Editing a minibinder against a Legionellales phasin domain-containing protein

Target sequence: MTNNKDKVYYYIVQCNNMENIMTQYNFERWSEMAKKIQEPFQAIAELNVKTLQGLSYLKPDELAQVKKPEEMLEKQINLAVENGHKALDYMQKSFQIIEKAMLSFVQEAKKTTAEVKK

Starting binder sequence: SKIRELFKRTREEVREFREYIEFNLKAVKGVDDEDLEDKREKAIRALRDDIDILEELDDFYKFFIELVA

Modelled complex:
Amino acid sequence: MTNNKDKVYYYIVQCNNMENIMTQYNFERWSEMAKKIQEPFQAIAELNVKTLQGLSYLKPDELAQVKKPEEMLEKQINLAVENGHKALDYMQKSFQIIEKAMLSFVQEAKKTTAEVKK
Amino acid sequence: SKIRELFKRTREEVREFREYIEFNLKAVKGVDDEDLEDKREKAIRALRDDIDILEELDDFYKFFIELVA
């Protein structure tokens, strides 16, 4: 029960960490990388589309077909927990993909900046 | 670009799912049965957690749309 709340907090922290990594360096440099190295961003975009295709929530007509309140509540809990796990799992995979690429790019950009500074 | 359009399309779909979740949340909150209060609160919390996740997804897509522009 509390595990789901803890997982949401973990995800929020991971998103904040990603934003911090991306703001550590000049936005112009990140845009240059994105234009040159599209494969990680395409993989993340496709992973996010795949995540949305795997989510299922009750639409109005499906909700109307569930006649007992207890059955409706149990269905909502099961779907919401399952969808939350799917979204968090896919997001964690996308963080791994882009974190590697961006940290490598940040290290290379720091070398270039230090050389220009001379 | 193709990547930018993919992120834009996913943002539209995320908004549609958020509307469905809010509709389901309204139905769950309408359950007025004291024997089911624990399950009702559990369902509410699970749906709210998913809304938070979808909001973070939307922010994530927005950031990458601007980055790859």

Every structure here is computed, and every verdict on binding comes from those predicted interfaces rather than from measurement.

Step 1. Problem: The template, meaning the best design so far, is initially the starting binder. Its Tyr61, in helix 2, packs against target Asn48. With Tyr61Ile, would predicted binding get stronger? Solution: No, it would weaken greatly, and the model finds no reliable placement for the binder. The shorter, branched isoleucine probably cannot replace the ring's reach or its hydroxyl. The template stands.

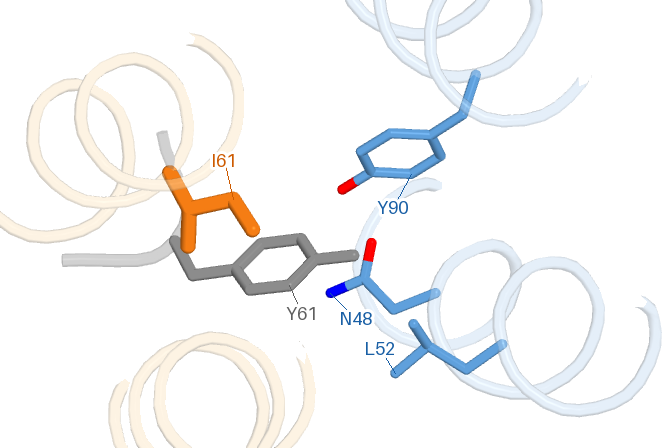
Tyr61Ile near target Asn48, Leu52 and Tyr90, with the old side chain gray, the new one orange and target residues blue. The close-ups each come from a single predicted structure, whose polar contacts are dashed; only those that persist from model to model count as bonds in the text.

Step 2. Problem: Binder Val28, in helix 1, rests on target Leu73 and Gln76. After Val28Tyr, how well is the binder expected to bind? Solution: Probably far less well than before. No convincing complex emerges, perhaps because a large ring crowds a spot that accommodates valine. The edit is discarded.

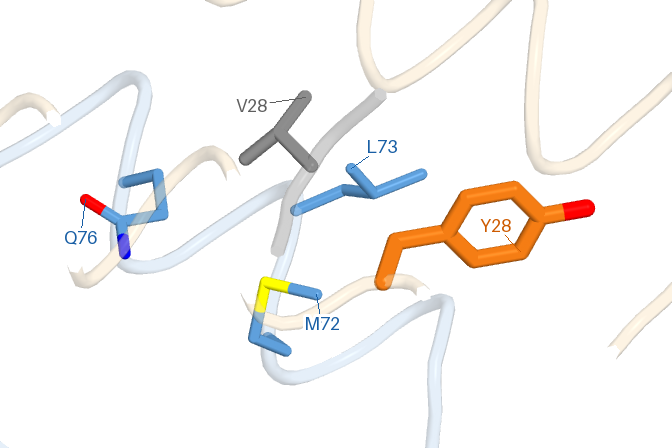
Val28Tyr, overlaid on the template's pose, with target Met72, Leu73 and Gln76.

Step 3. Problem: In binder helix 2, Ala43 touches target Ile77, while Leu67 lies against target Met22, Phe27, Trp30, Ala34 and Phe41. Which way does predicted affinity move with Ala43Phe+Leu67Gly? Solution: Sharply downward, leaving the binder's position uncertain. Phenylalanine may be too bulky, and glycine gives up a greasy side chain, but either could be responsible. Neither is kept.

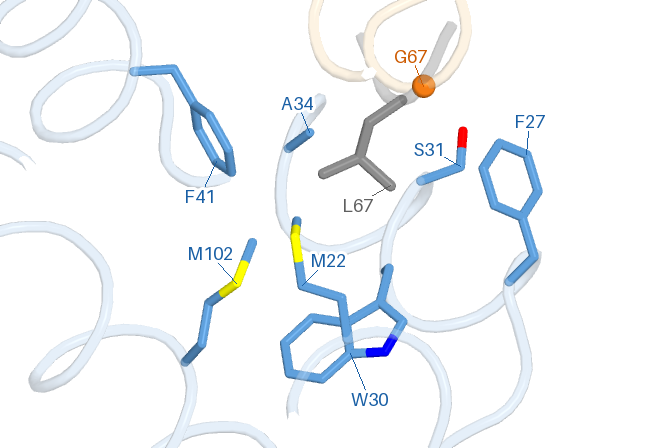
Leu67Gly, overlaid on the template's pose, with target residues including Met22, Phe27, Trp30 and Phe41.

Step 4. Problem: Binder Val28 and Ala43 meet one target helix, the first at Leu73 and Gln76, the second at Ile77. Is the Val28Thr+Ala43Met variant predicted to hold on as well as the template? Solution: No, it holds on much less well, with no dependable pose. Threonine is about valine's size but polar, and methionine needs more room than alanine, so either could spoil close nonpolar packing. The template stays.

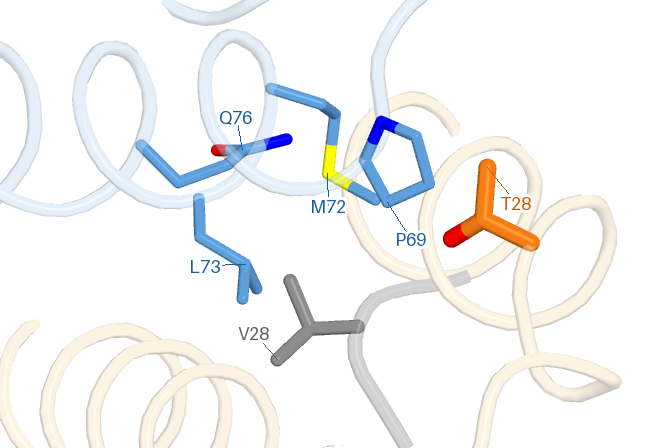
Val28Thr, overlaid on the template's pose, with target Pro69, Met72, Leu73 and Gln76.

Step 5. Problem: Binder Glu56, in helix 2, contacts target Tyr11 and Ile12, and binder Val28 still sits on target Leu73 and Gln76. Would dropping Val28Phe+Glu56Tyr from a test panel mean missing a better binder? Solution: No, drop it; predicted binding declines steeply and no trustworthy pose appears. Crowding at binder position 28 would fit the tyrosine result in step 2, although Glu56Tyr may also contribute.

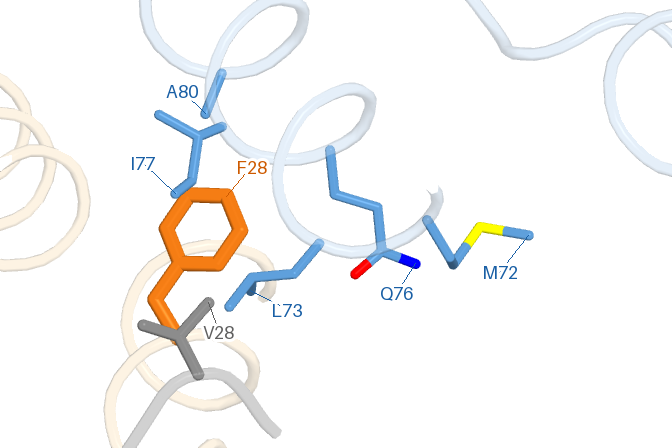
Val28Phe with target Met72, Leu73, Gln76, Ile77 and Ala80.

Step 6. Problem: Binder Leu6, in helix 1, packs against target Ala45. Binder Asp50, in helix 2, touches target Tyr57 and Ala80 and hydrogen-bonds to that tyrosine. Would Leu6Ala+Asp50Lys strengthen the modelled binding? Solution: No, it would weaken it severely, and the complex cannot be placed with confidence. Alanine offers less packing surface, and lysine brings a long, charged chain to a partly nonpolar patch; their effects cannot be separated. Both are set aside.

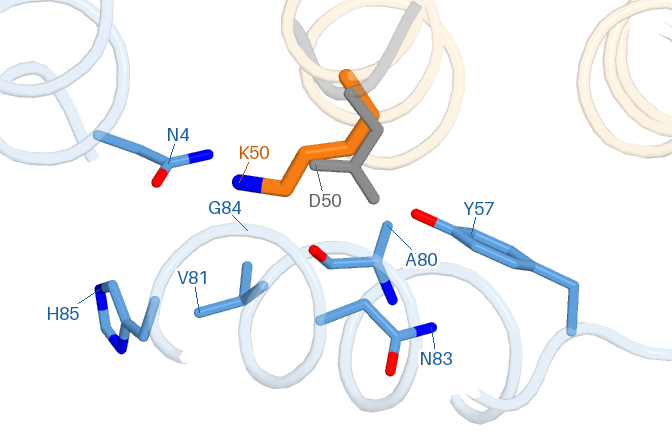
Asp50Lys, overlaid on the template's pose, with target residues including Tyr57, Ala80, Asn83 and Gly84.

Step 7. Problem: Binder Asn24, in helix 1, packs on target Leu58 and Gln76, hydrogen-bonding to the former's backbone and to the latter. Binder Leu67 covers target Met22, Phe27, Trp30, Ala34 and Phe41. How well should the binder bind after Asn24Gln+Leu67Lys? Solution: Probably less well than before, by the prediction. Binder Gln24 keeps the bond to target Gln76 but loses target Leu58, and binder Lys67 reaches only target Met22 and Phe27. Other contacts shift too. The lost backbone bond, a charge on a greasy patch, or both may explain the decline. The template remains.

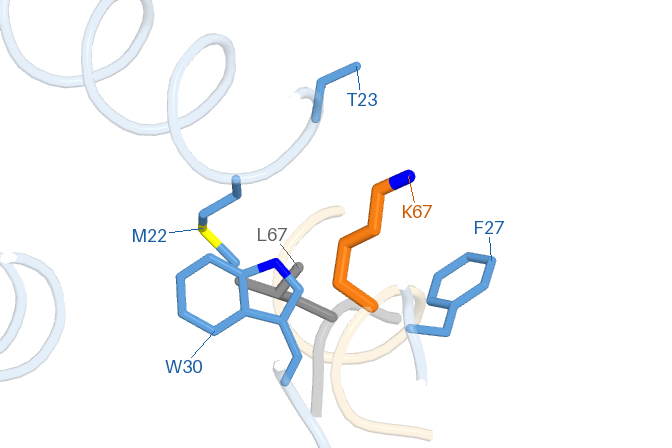
Leu67Lys, with the old binder overlaid on the new pose, beside target Met22, Thr23, Phe27 and Trp30.

Step 8. Problem: Binder Asp50 hydrogen-bonds to target Tyr57 and also touches target Ala80. In which direction does Asp50Leu move the computed affinity? Solution: Upward. The leucine leaves target Tyr57 and packs against target Ala80 and Asn83, while binder Phe17 also gains target Asn83 and binder Asn24 loses its bond to target Gln76. Burying leucine probably costs less than stripping water from a charged aspartate, enough to outweigh the lost hydrogen bonds. This variant becomes the template.

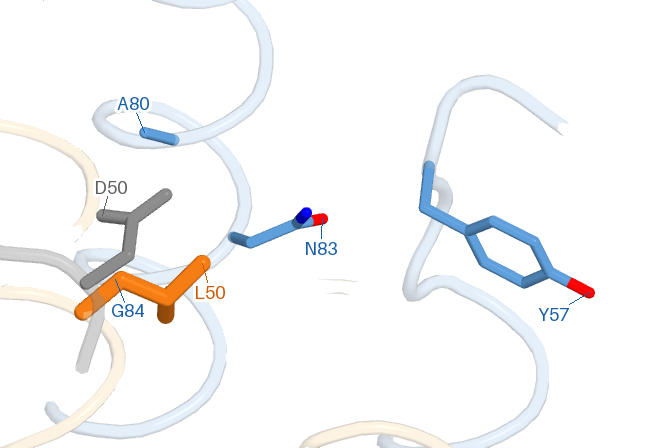
Asp50Leu with target Tyr57, Ala80, Asn83 and Gly84.

Step 9. Problem: In the new template, Thr10 of helix 1 hydrogen-bonds to target Asn48 and packs on it and on target Leu52. Binder Val68, in the tail, touches target Phe41. Does Thr10Asp+Val68Ile hold on as well in the model? Solution: Yes, and even better. Both new residues keep their predecessors' partners. Binder Asn24 regains its bond to target Gln76, while binder Leu6 and Val14 lose target Val49 and Leu52, respectively. Isoleucine may cover the aromatic ring more fully, but the contacts do not clearly explain the gain. Both edits carry forward.

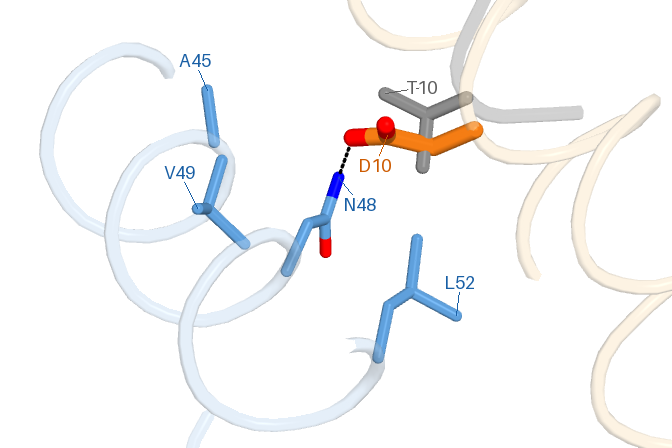
Thr10Asp with target Ala45, Asn48, Val49 and Leu52.

Step 10. Problem: Binder Lys42, in helix 2, only grazes target Ile77. Would skipping Lys42Tyr mean missing a better binder? Solution: No, it is predicted to bind about the same. The tyrosine settles against target Ile77 and binder Arg40 gains target Leu73, but binder Asn24 loses its bond to target Gln76 and binder Phe63 leaves target Trp30. These changes may cancel. The template keeps lysine.

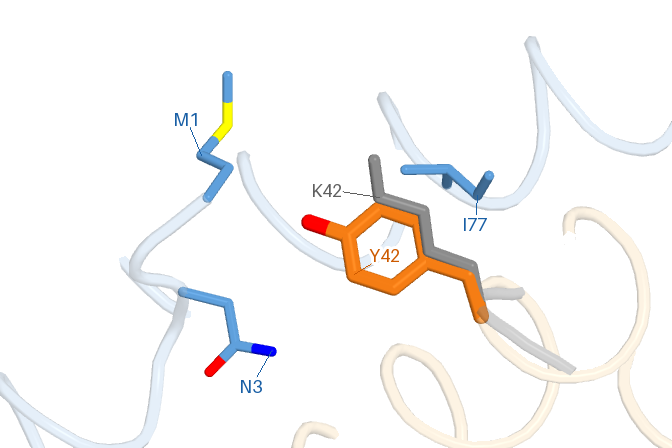
Lys42Tyr with target Met1, Asn3 and Ile77.

Step 11. Problem: In binder helix 2, Glu37 has no lasting contact with the target, and Leu50 packs against target Ala80 and Asn83. If the binder carried Glu37Arg+Leu50Ser, would predicted binding strengthen? Solution: No, it would fall steeply, with no credible docking arrangement. Trading leucine for a small polar side chain is the likelier cause, given step 8, though the charge reversal at binder position 37 is not excluded. Neither edit stays.

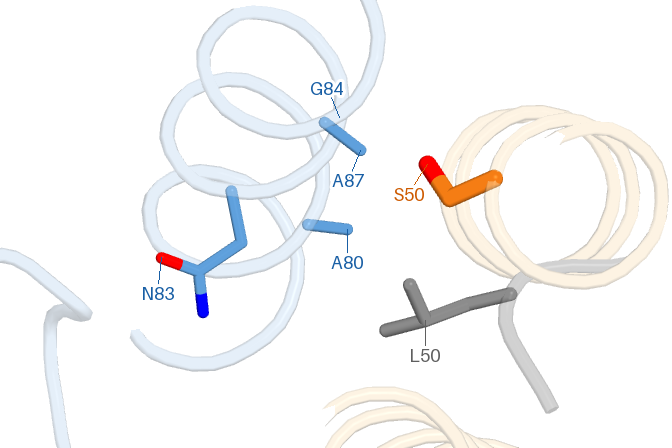
Leu50Ser with target Ala80, Asn83, Gly84 and Ala87.

Step 12. Problem: Binder Tyr20, in helix 1, leans on target Tyr57. Binder Phe60, in helix 2, contacts target Tyr90, Met91, Ser94 and Phe95. After Tyr20Gly+Phe60Met, how well is it expected to bind? Solution: Probably better than before. The glycine scarcely meets target Tyr57, but binder Ile21 and Asn24 now pack there. The methionine retains target Met91 and Phe95, and binder Phe7 gains target Phe41. The hydrogen bonds to target Asn48 from binder Asp10 and to target Gln76 from binder Asn24 disappear. Removing bulk may let the helices settle more comfortably, though neither edit can be credited alone. Both enter the template.

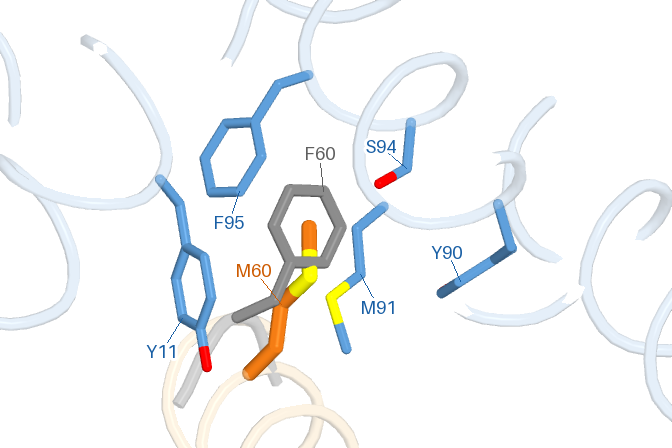
Phe60Met with target Tyr11, Tyr90, Met91, Ser94 and Phe95.

Step 13. Problem: In binder helix 1, Phe7 lies against target Phe41, Ile44, Ala45 and Asn48, and Ala27 brushes target Leu63 and Met72. Where does predicted affinity go with Phe7Leu+Ala27Pro? Solution: Far downward. The binder adopts a different pose, in which neither new residue keeps a steady target contact. Proline lacks the backbone hydrogen a helix needs and may distort this one, although losing the ring could matter too. The template is unchanged.

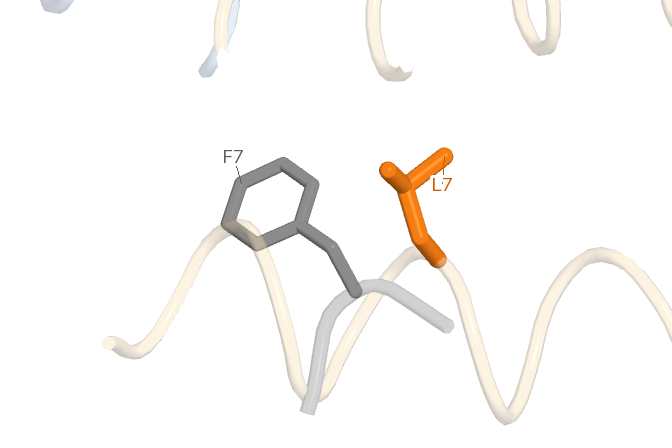
Phe7Leu, with the old binder overlaid on the new pose and no target residue near enough to draw.

Step 14. Problem: Binder Phe63, in helix 2, packs on target Trp30. Binder Ala69, the last residue, touches target Gln38 and hydrogen-bonds to it through its own backbone. Is Phe63Met+Ala69Met predicted to hold on as well as before? Solution: Yes, about as well. Binder Met63 leaves target Trp30 and only skims target Phe95, suggesting that the ring contact is dispensable. Binder Met69 keeps both interactions with target Gln38, as a backbone bond needs no particular side chain. Neither edit is adopted.

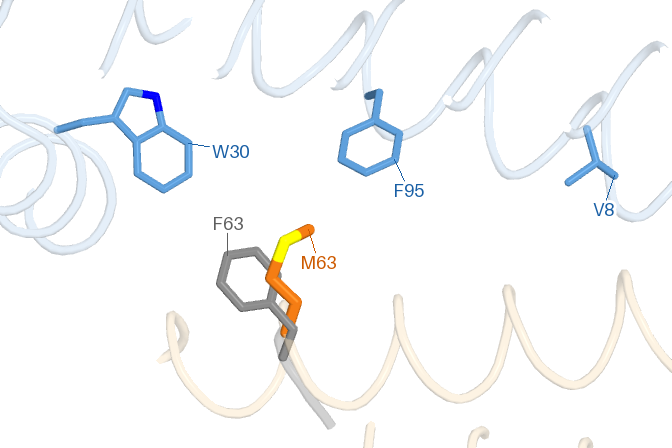
Phe63Met with target Val8, Trp30 and Phe95.

Step 15. Problem: Binder Phe7 spans target Phe41, Ile44, Ala45 and Asn48. Would leaving out Phe7His mean overlooking a better binder? Solution: No, its computed binding is about the same. The histidine packs on target Ala45 and hydrogen-bonds to target Asn48, which may compensate for the nonpolar contacts it gives up. The template retains phenylalanine.

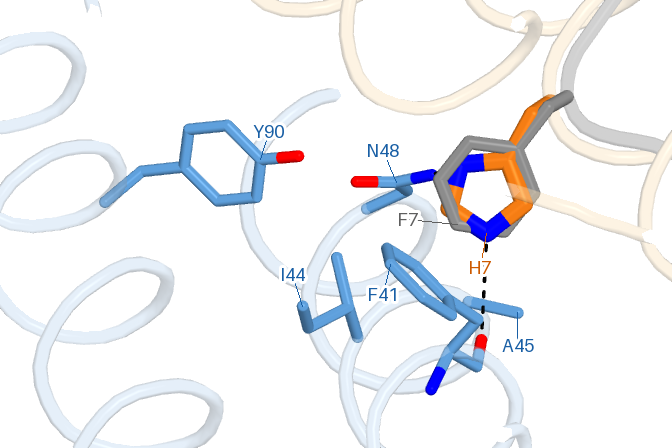
Phe7His with target Phe41, Ile44, Ala45, Asn48 and Tyr90.

Step 16. Problem: Binder Gly20 lies just within reach of target Tyr57. Would Gly20Ala make the predicted binding stronger? Solution: No, it would stay about the same. The alanine packs on target Tyr57, but binder Ile21 and Asn24 lose that ring, so the contact seems merely to change hands. Binder Ala27 gains target Leu63, and binder Arg40 loses target Leu73. Glycine stays.

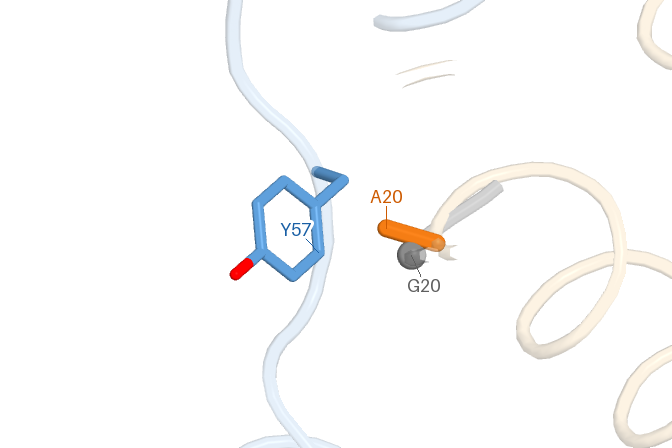
Gly20Ala with target Tyr57.

The best design overall is the template from step 12, carrying Thr10Asp+Tyr20Gly+Asp50Leu+Phe60Met+Val68Ile. It is predicted to bind far better than the starting binder, with a confidently modelled interface.

Final binder sequence: SKIRELFKRDREEVREFREGIEFNLKAVKGVDDEDLEDKREKAIRALRDLIDILEELDDMYKFFIELIA

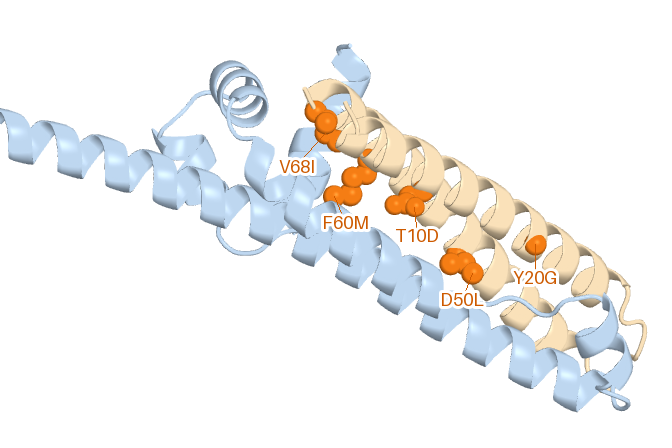
The final complex, with the target pale blue, the binder pale orange and side chains that differ from the start as orange spheres.

The predictions favor a largely nonpolar binder face with closely fitted side chains. The clearest preference is for leucine at binder position 50, against target Ala80 and Asn83. They also favor keeping binder Tyr61 at target Asn48, binder Val28 at target Leu73 and Gln76, and, on evidence from paired edits only, binder Ala43 at target Ile77 and binder Leu67 at target Ala34 and Phe41. Polar anchors persist too: binder Asn24 bonds to the backbone of target Leu58, and binder Lys39, never edited, forms salt bridges with target Glu70 and Glu74.

Binder Asp10 with Ile68, and Gly20 with Met60, are favored as pairs. The models tolerate histidine at binder position 7, alanine at 20, tyrosine at 42 and methionines at 63 and 69, without a gain. They argue against isoleucine at binder position 61 and large rings at 28. Less certainly, since these came in pairs, they discourage threonine at 28, bulk at 43, lysine or serine at 50, glutamine at 24, glycine or lysine at 67, and proline within helix 1.